# Substitutions in a nanobody against caspase recruitment domain-containing protein 18-like

The target was caspase recruitment domain-containing protein 18-like, from Percomorphaceae.

Target sequence: MAEATLDKIRRDFVERSSKELINQLLDDLFADRILNEGEKDAILEENKSRVDKARCLLDSVKRKGNEASGKMIEHLQRRDPTLSSQLGL

Starting nanobody, numbered sequentially: QVQLQESGGGLVQAGGSLRLSCAASGGTSSIRIMGWFRQAPGKEREFVAASNRNGALKYYADSVRGRFTISRDNAKNTVYLEMNSLKPEDTAVYYCAASELYLIKEFIRGEELFWGQGTQVTVSS

Here is the predicted structure of the unmutated complex.
Amino acid sequence: MAEATLDKIRRDFVERSSKELINQLLDDLFADRILNEGEKDAILEENKSRVDKARCLLDSVKRKGNEASGKMIEHLQRRDPTLSSQLGL
Amino acid sequence: QVQLQESGGGLVQAGGSLRLSCAASGGTSSIRIMGWFRQAPGKEREFVAASNRNGALKYYADSVRGRFTISRDNAKNTVYLEMNSLKPEDTAVYYCAASELYLIKEFIRGEELFWGQGTQVTVSS
Repeated sequence: MAEATLDKIRRDFVERSSKELINQLLDDLFADRILNEGEKDAILEENKSRVDKARCLLDSVKRKGNEASGKMIEHLQRRDPTLSSQLGL
Repeated sequence: QVQLQESGGGLVQAGGSLRLSCAASGGTSSIRIMGWFRQAPGKEREFVAASNRNGALKYYADSVRGRFTISRDNAKNTVYLEMNSLKPEDTAVYYCAASELYLIKEFIRGEELFWGQGTQVTVSS
């Protein structure tokens, strides 16, 4: 289950994801129509730290369900294979 | 239900090469990881190599790193194992495996995998 996979990687993703990766994932998920522009902007504007942005991004995608969670995982694997390997993906 | 069929095994001289193929059929859109295990006589089945769906992530057992290359052709639902610089220690039945899970640790542990029937690879000295 992709949602459960997001739970398992959550701590390390939040700790290790770069600002650049977070922005790339937000753009990818916006293009997928998983996030709308308001949601993307809220994640960026309402969360001051990189860690809080990463946490909010992952939790928001997980709340949207298994298909959305799977899309995020696949974007993460493509965008940052090094981090993905460290996360056990 | 997912079914896996291996091919390409055989007898080869040490230092030689072989290419294994594994074709998946049935329900293949849910497969996230495909890869290979092997079982030598008198030994437990061991992980060899795995690849995620888009090929960006590839994992190898230390004993084969640098000699074996895994690849996928998603249009054909097929995974390949290119085996170079073969050694007698590589003699085993090679099994294709597939998982609907994302995490490599679960794949390596052999959890909830679909399995092929195996193909014999024999490396003579």

All structures and binding changes here were predicted by a computational model, not measured.

## Round 1: leucine 103 to serine

The Ser103 variant showed far poorer predicted binding and was dropped. In the binder's CDR3, Leu103 had rested against target Thr5 and Lys8; with serine, the binder could not be placed reliably. A small polar side chain probably could not cover the nonpolar parts of those residues.

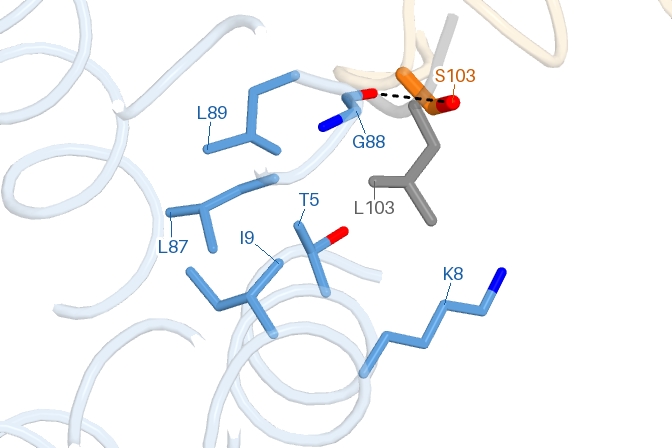
Leucine 103 to serine, with the old side chain gray, the new one orange and target residues, including Thr5 and Lys8, blue. Only one of the repeated predictions is pictured each time, with dashes for its possible hydrogen bonds; some don't hold up in repeat predictions, and the text doesn't count them.

## Round 2: alanine 56 to leucine, tyrosine 59 to histidine

Carrying both CDR2 substitutions, the binder was expected to attach more firmly, and it became the reference, the design to beat. Ala56 had only grazed target Gln77 and Pro81, whereas Leu56 settled against the proline ring, a natural hydrophobic partner. His59 lost the tyrosine's hydrogen bond to the backbone of target Leu89, while binder Tyr102 gained one to target Glu74. Neither substitution could be credited alone.

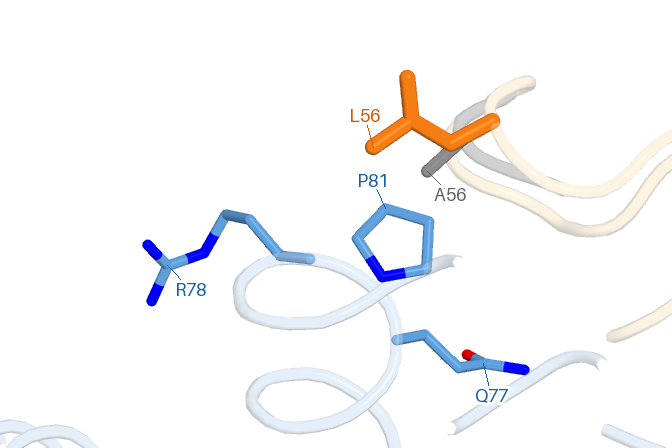
Alanine 56 to leucine, beside target Gln77, Arg78 and Pro81.

## Round 3: leucine 56 to valine, leucine 101 to arginine

The prediction for Val56 with Arg101 was a probable impairment, so the reference stood. Val56 still met target Pro81, but binder Leu57 lost contact with target Leu89. In CDR3, Leu101 had brushed target Met1, and arginine found no lasting partner. The lost packing may have mattered, though either substitution could have caused it.

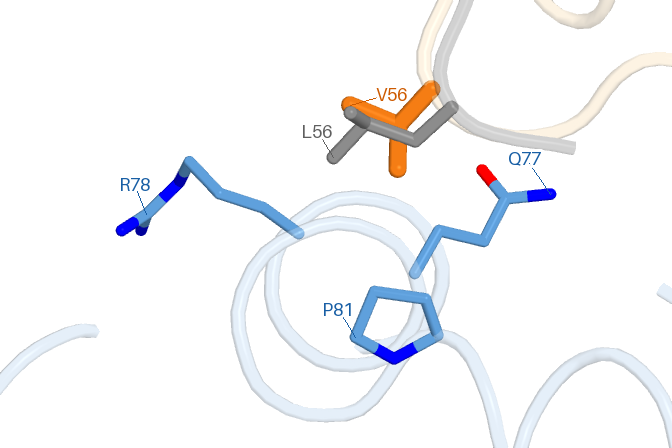
Leucine 56 to valine, near target Gln77, Arg78 and Pro81.

## Round 4: arginine 53 to asparagine, leucine 56 to tyrosine

This double CDR2 variant showed poorer modelled binding and was set aside. Arg53's salt bridge to target Glu74 became a hydrogen bond from neutral asparagine, and binder Tyr102 lost its bond to that glutamate. Tyr56 reached target Arg78 as well as Pro81, and binder Asn52 gained a hydrogen bond to target Gln77, apparently without making up the loss.

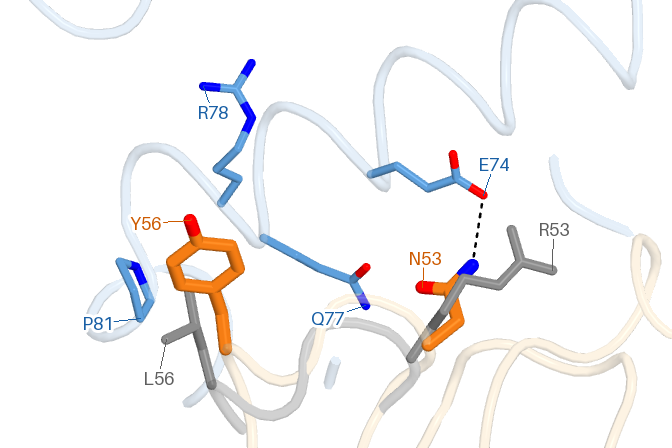
Arginine 53 to asparagine and leucine 56 to tyrosine, with target Glu74, Arg78 and Pro81.

## Round 5: arginine 32 to threonine, leucine 57 to valine

With Thr32 and Val57, the binder was predicted to hold more firmly and became the reference. In CDR1, threonine gave up Arg32's salt bridge to target Glu74. In CDR2, valine kept leucine's contacts with target Gln77, Pro81, Ser84 and Ser85, but not Leu89.

Meanwhile, binder Asn52 gained packing and a hydrogen bond with target Gln77, and binder His59 bonded to the backbone of target Leu89. The shorter valine may have let its neighbours approach, though it was not tested alone.

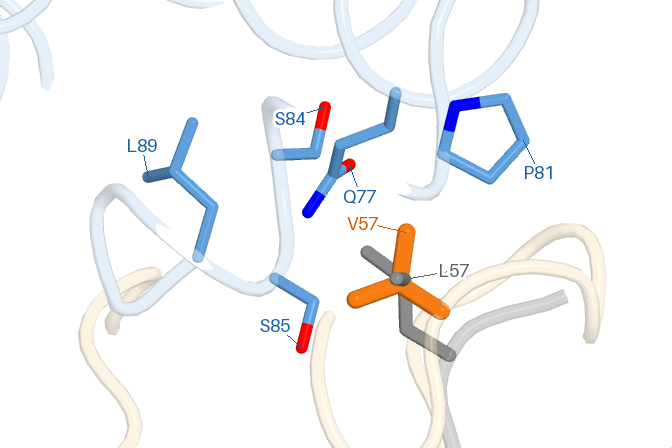
Leucine 57 to valine, among target Gln77, Pro81, Ser84, Ser85 and Leu89.

## Round 6: histidine 59 to tyrosine

Restoring Tyr59 was computed to be a probable wash, and histidine stayed. Both residues hydrogen-bonded to the backbone of target Leu89. Tyrosine leaned on that leucine instead of target Ser85, while binder Val57 lost contact with target Gln77 and Ser84. Either ring seemed adequate as a hydrogen-bond donor.

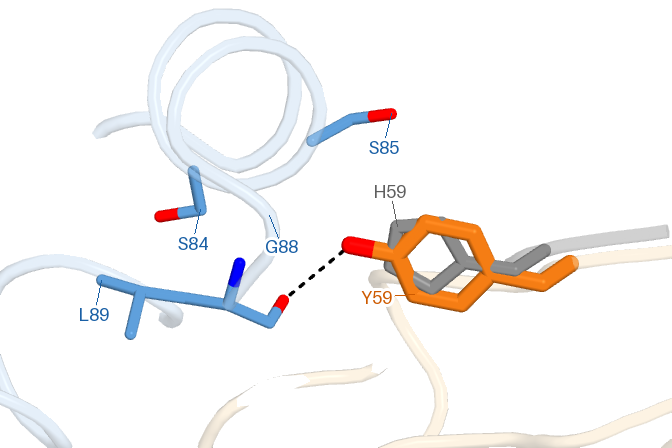
Histidine 59 to tyrosine, beside target Ser85 and Leu89.

## Round 7: glutamate 106 to glutamine

The Gln106 variant showed essentially unchanged predicted binding, so the reference kept glutamate. In CDR3, Glu106 had formed a salt bridge with target Lys8, which the neutral amide only skimmed. That bridge apparently added little, as often happens when water competes for the charges.

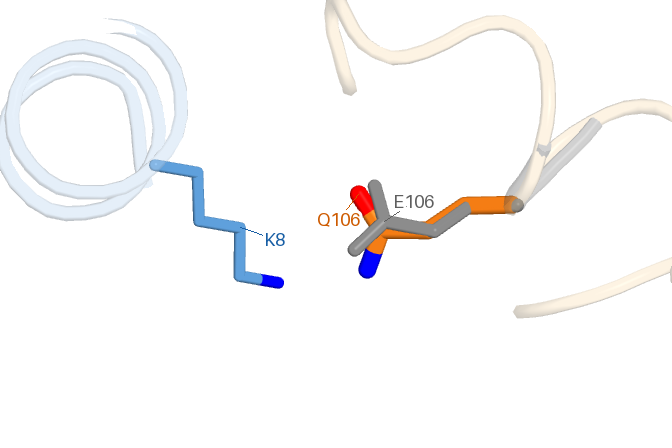
Glutamate 106 to glutamine, next to target Lys8.

## Round 8: arginine 53 to isoleucine, leucine 56 to serine

Carrying Ile53 and Ser56, the binder was expected to attach far less firmly and was discarded. No dependable bound arrangement emerged. Removing both the charge paired with target Glu74 and the hydrophobic cover on target Pro81 was plausibly too much for CDR2.

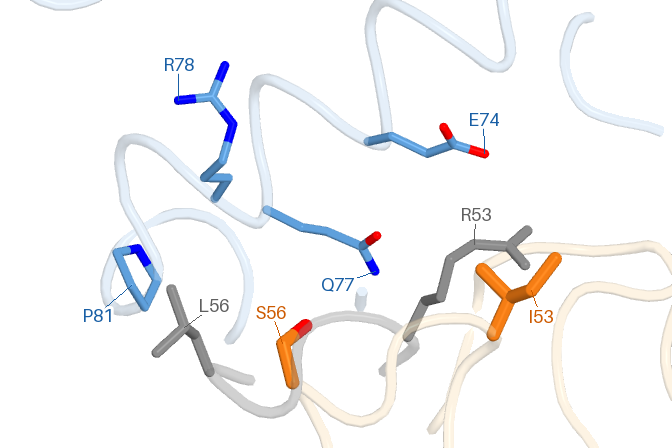
Arginine 53 to isoleucine and leucine 56 to serine, with target Glu74 and Pro81.

## Round 9: leucine 101 to glycine

Gly101 was modelled as a probable improvement and joined the reference. Leucine had made only glancing contact with target Met1, and glycine had no steady partner, so the contacts did not explain the gain. Glycine's backbone freedom may have helped CDR3 seat the neighbouring residues.

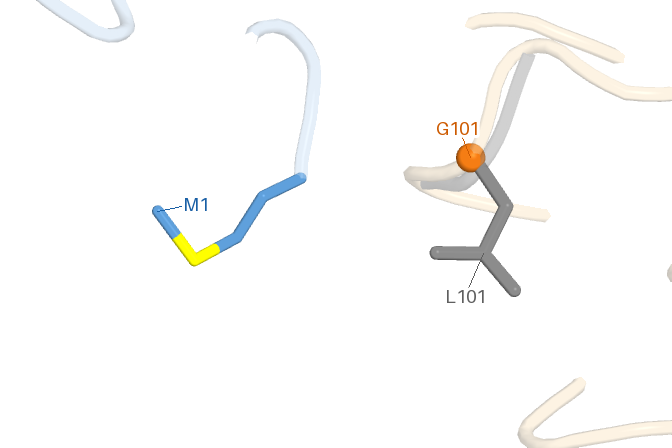
Leucine 101 to glycine, near target Met1.

## Round 10: valine 57 to alanine, tyrosine 102 to phenylalanine

The Ala57 and Phe102 variant showed poorer computed binding and was not kept. In CDR3, phenylalanine preserved the ring's contacts with target Ala2, Gly70, Ile73 and Glu74, but lacked the hydroxyl that had bonded to Glu74. Alanine lost valine's packing against target Gln77, Pro81 and Ser85. Binder Asn52 and His59 also let go of target Gln77 and Ser85, respectively, so the damage could have come from either loop.

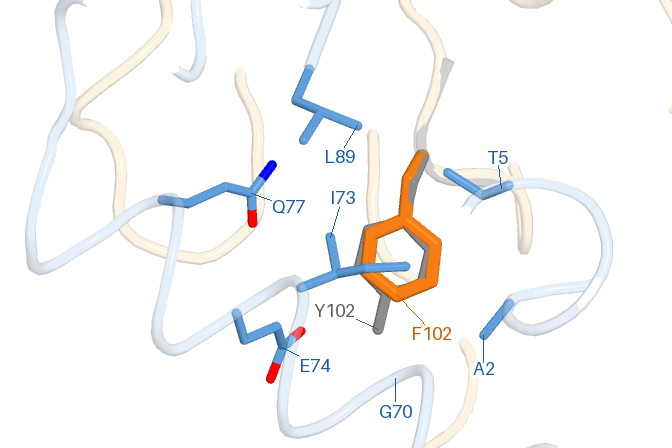
Tyrosine 102 to phenylalanine, among target Ala2, Gly70, Ile73 and Glu74.

## Round 11: threonine 32 to serine, arginine 53 to valine

With Ser32 and Val53, the binder was predicted to attach less firmly, leaving the reference in place. Neither new residue engaged the target steadily. Arg53's salt bridge disappeared, and binder Tyr102 lost its hold on target Gly70 and Glu74. Since Thr32 had hardly reached target Glu74, losing the arginine seemed the likelier cause.

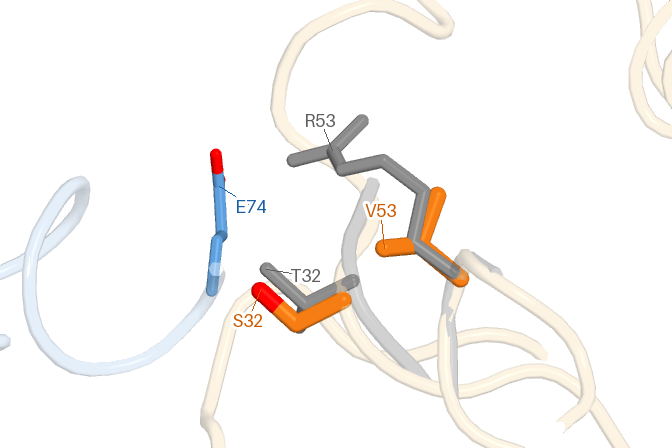
Threonine 32 to serine and arginine 53 to valine, around target Glu74.

## Round 12: asparagine 52 to threonine, leucine 103 to valine

The forecast for Thr52 with Val103 was a probable large impairment, and both were dropped. In CDR2, threonine still touched target Gln77 but lost asparagine's hydrogen bond, and binder Val57 slipped off that glutamine. Val103, shorter than leucine, scarcely reached target Thr5 and Lys8. A new contact between binder Leu56 and target Arg78 evidently did not compensate.

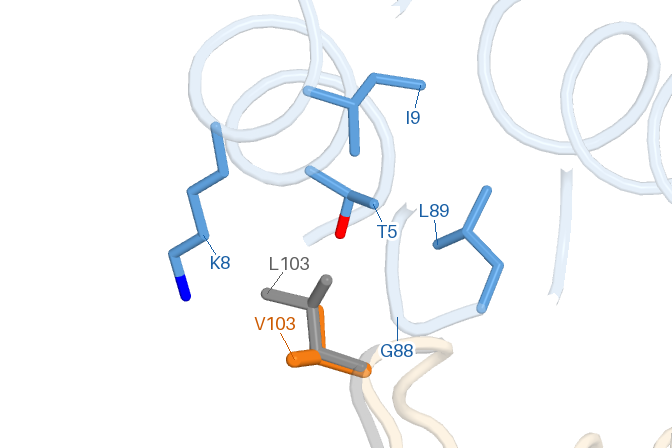
Leucine 103 to valine, near target Thr5, Lys8 and Gly88.

## Round 13: asparagine 52 to glycine, leucine 103 to tyrosine

The Gly52 and Tyr103 variant showed much poorer predicted binding and was discarded. Its position on the target was too uncertain to assign contacts. Glycine removed the amide that had bonded to target Gln77, and tyrosine may have fitted poorly against target Thr5 and Lys8.

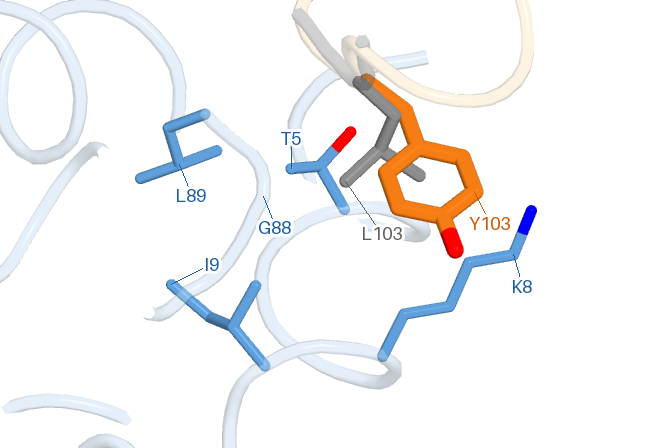
Leucine 103 to tyrosine, with the variant laid onto the earlier design's pose, near target Thr5 and Lys8.

## Round 14: arginine 53 to lysine, valine 57 to threonine

Carrying Lys53 and Thr57, the binder was expected to hold far less firmly, so the reference stayed. Lysine preserved the packing and salt bridge with target Glu74. Threonine, valine-shaped but polar, lost the contacts with target Gln77, Pro81 and Ser85. As with Ala57, binder Asn52 and His59 lost target Gln77 and Ser85. This pointed toward position 57 without clearing the lysine.

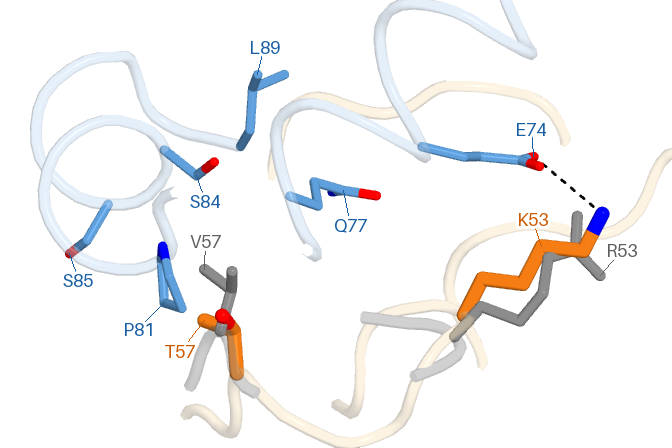
Arginine 53 to lysine and valine 57 to threonine, with target Glu74, Gln77, Pro81 and Ser85.

## Round 15: asparagine 54 to tyrosine, leucine 103 to tyrosine

The two tyrosines were computed to be a probable large impairment, and neither was kept. In CDR2, Asn54 had lightly touched target Glu74, Gln77 and Arg78; Tyr54 found no stable contact. Tyr103 retained target Lys8 but exchanged Thr5 for Gly88, while binder Leu56 picked up target Arg78. The ring perhaps suited this spot less than leucine, though Tyr54 could have shared the blame.

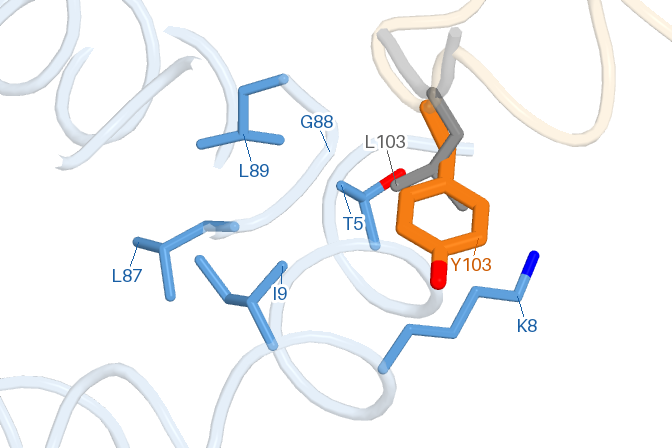
Leucine 103 to tyrosine, beside target Thr5, Lys8 and Gly88.

## Round 16: valine 57 to phenylalanine

The Phe57 variant showed far poorer modelled binding, and valine remained. The ring still met target Gln77 and Pro81, trading Ser85 for Ser84. However, binder Asn52, Leu56 and His59 lost their packing against target Gln77, Pro81 and Ser85, respectively. Its bulk probably propped CDR2 away from the surface.

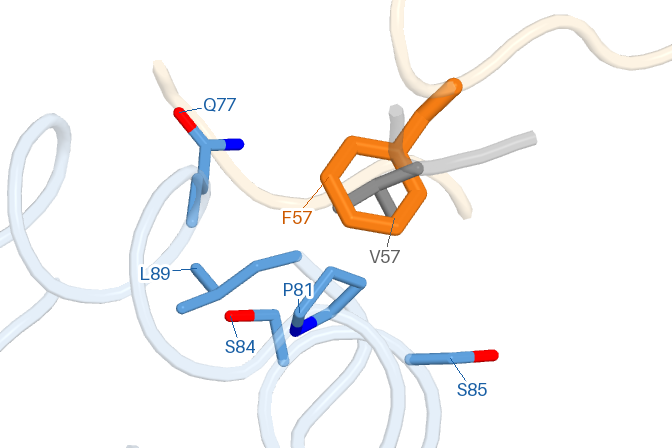
Valine 57 to phenylalanine, among target Gln77, Pro81, Ser84 and Ser85.

## What this target wants from a binder

The best design came from round 9 and was predicted to bind far better than the start. It carried Thr32, Leu56, Val57, His59 and Gly101.

Final sequence: QVQLQESGGGLVQAGGSLRLSCAASGGTSSITIMGWFRQAPGKEREFVAASNRNGLVKHYADSVRGRFTISRDNAKNTVYLEMNSLKPEDTAVYYCAASEGYLIKEFIRGEELFWGQGTQVTVSS

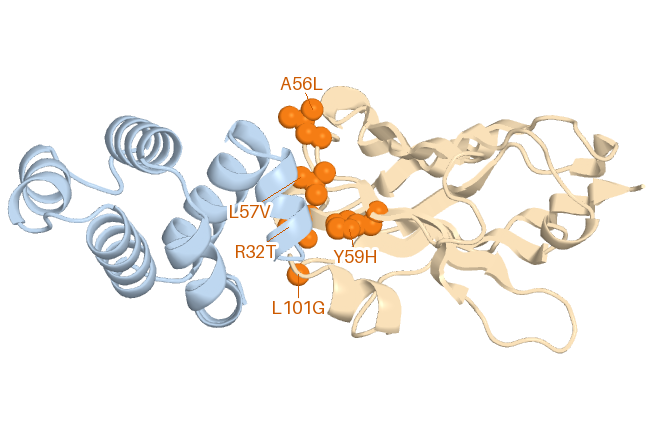
The final complex, with the target pale blue, the binder pale orange and side chains differing from the start as orange spheres.

In CDR2, the predictions favored an amide at 52 for target Gln77, arginine at 53 for target Glu74, and leucine at 56 over target Pro81. They preferred a compact hydrophobic valine at 57, while either histidine or tyrosine at 59 could bond to the backbone of target Leu89.

In CDR3, they favored glycine at 101, tyrosine at 102 against target Ile73 and Glu74, and leucine at 103 against target Thr5 and Lys8. Binder Ile104, never varied, paired its backbone with target Gly88. The salt bridges from binder positions 32 and 106 appeared dispensable.

The clearest things to avoid were serine at 103 and phenylalanine at 57, each tested alone. Designs replacing Asn52 or Arg53, or placing alanine or threonine at 57, or valine or tyrosine at 103, also had poorer predicted binding, though always alongside another substitution.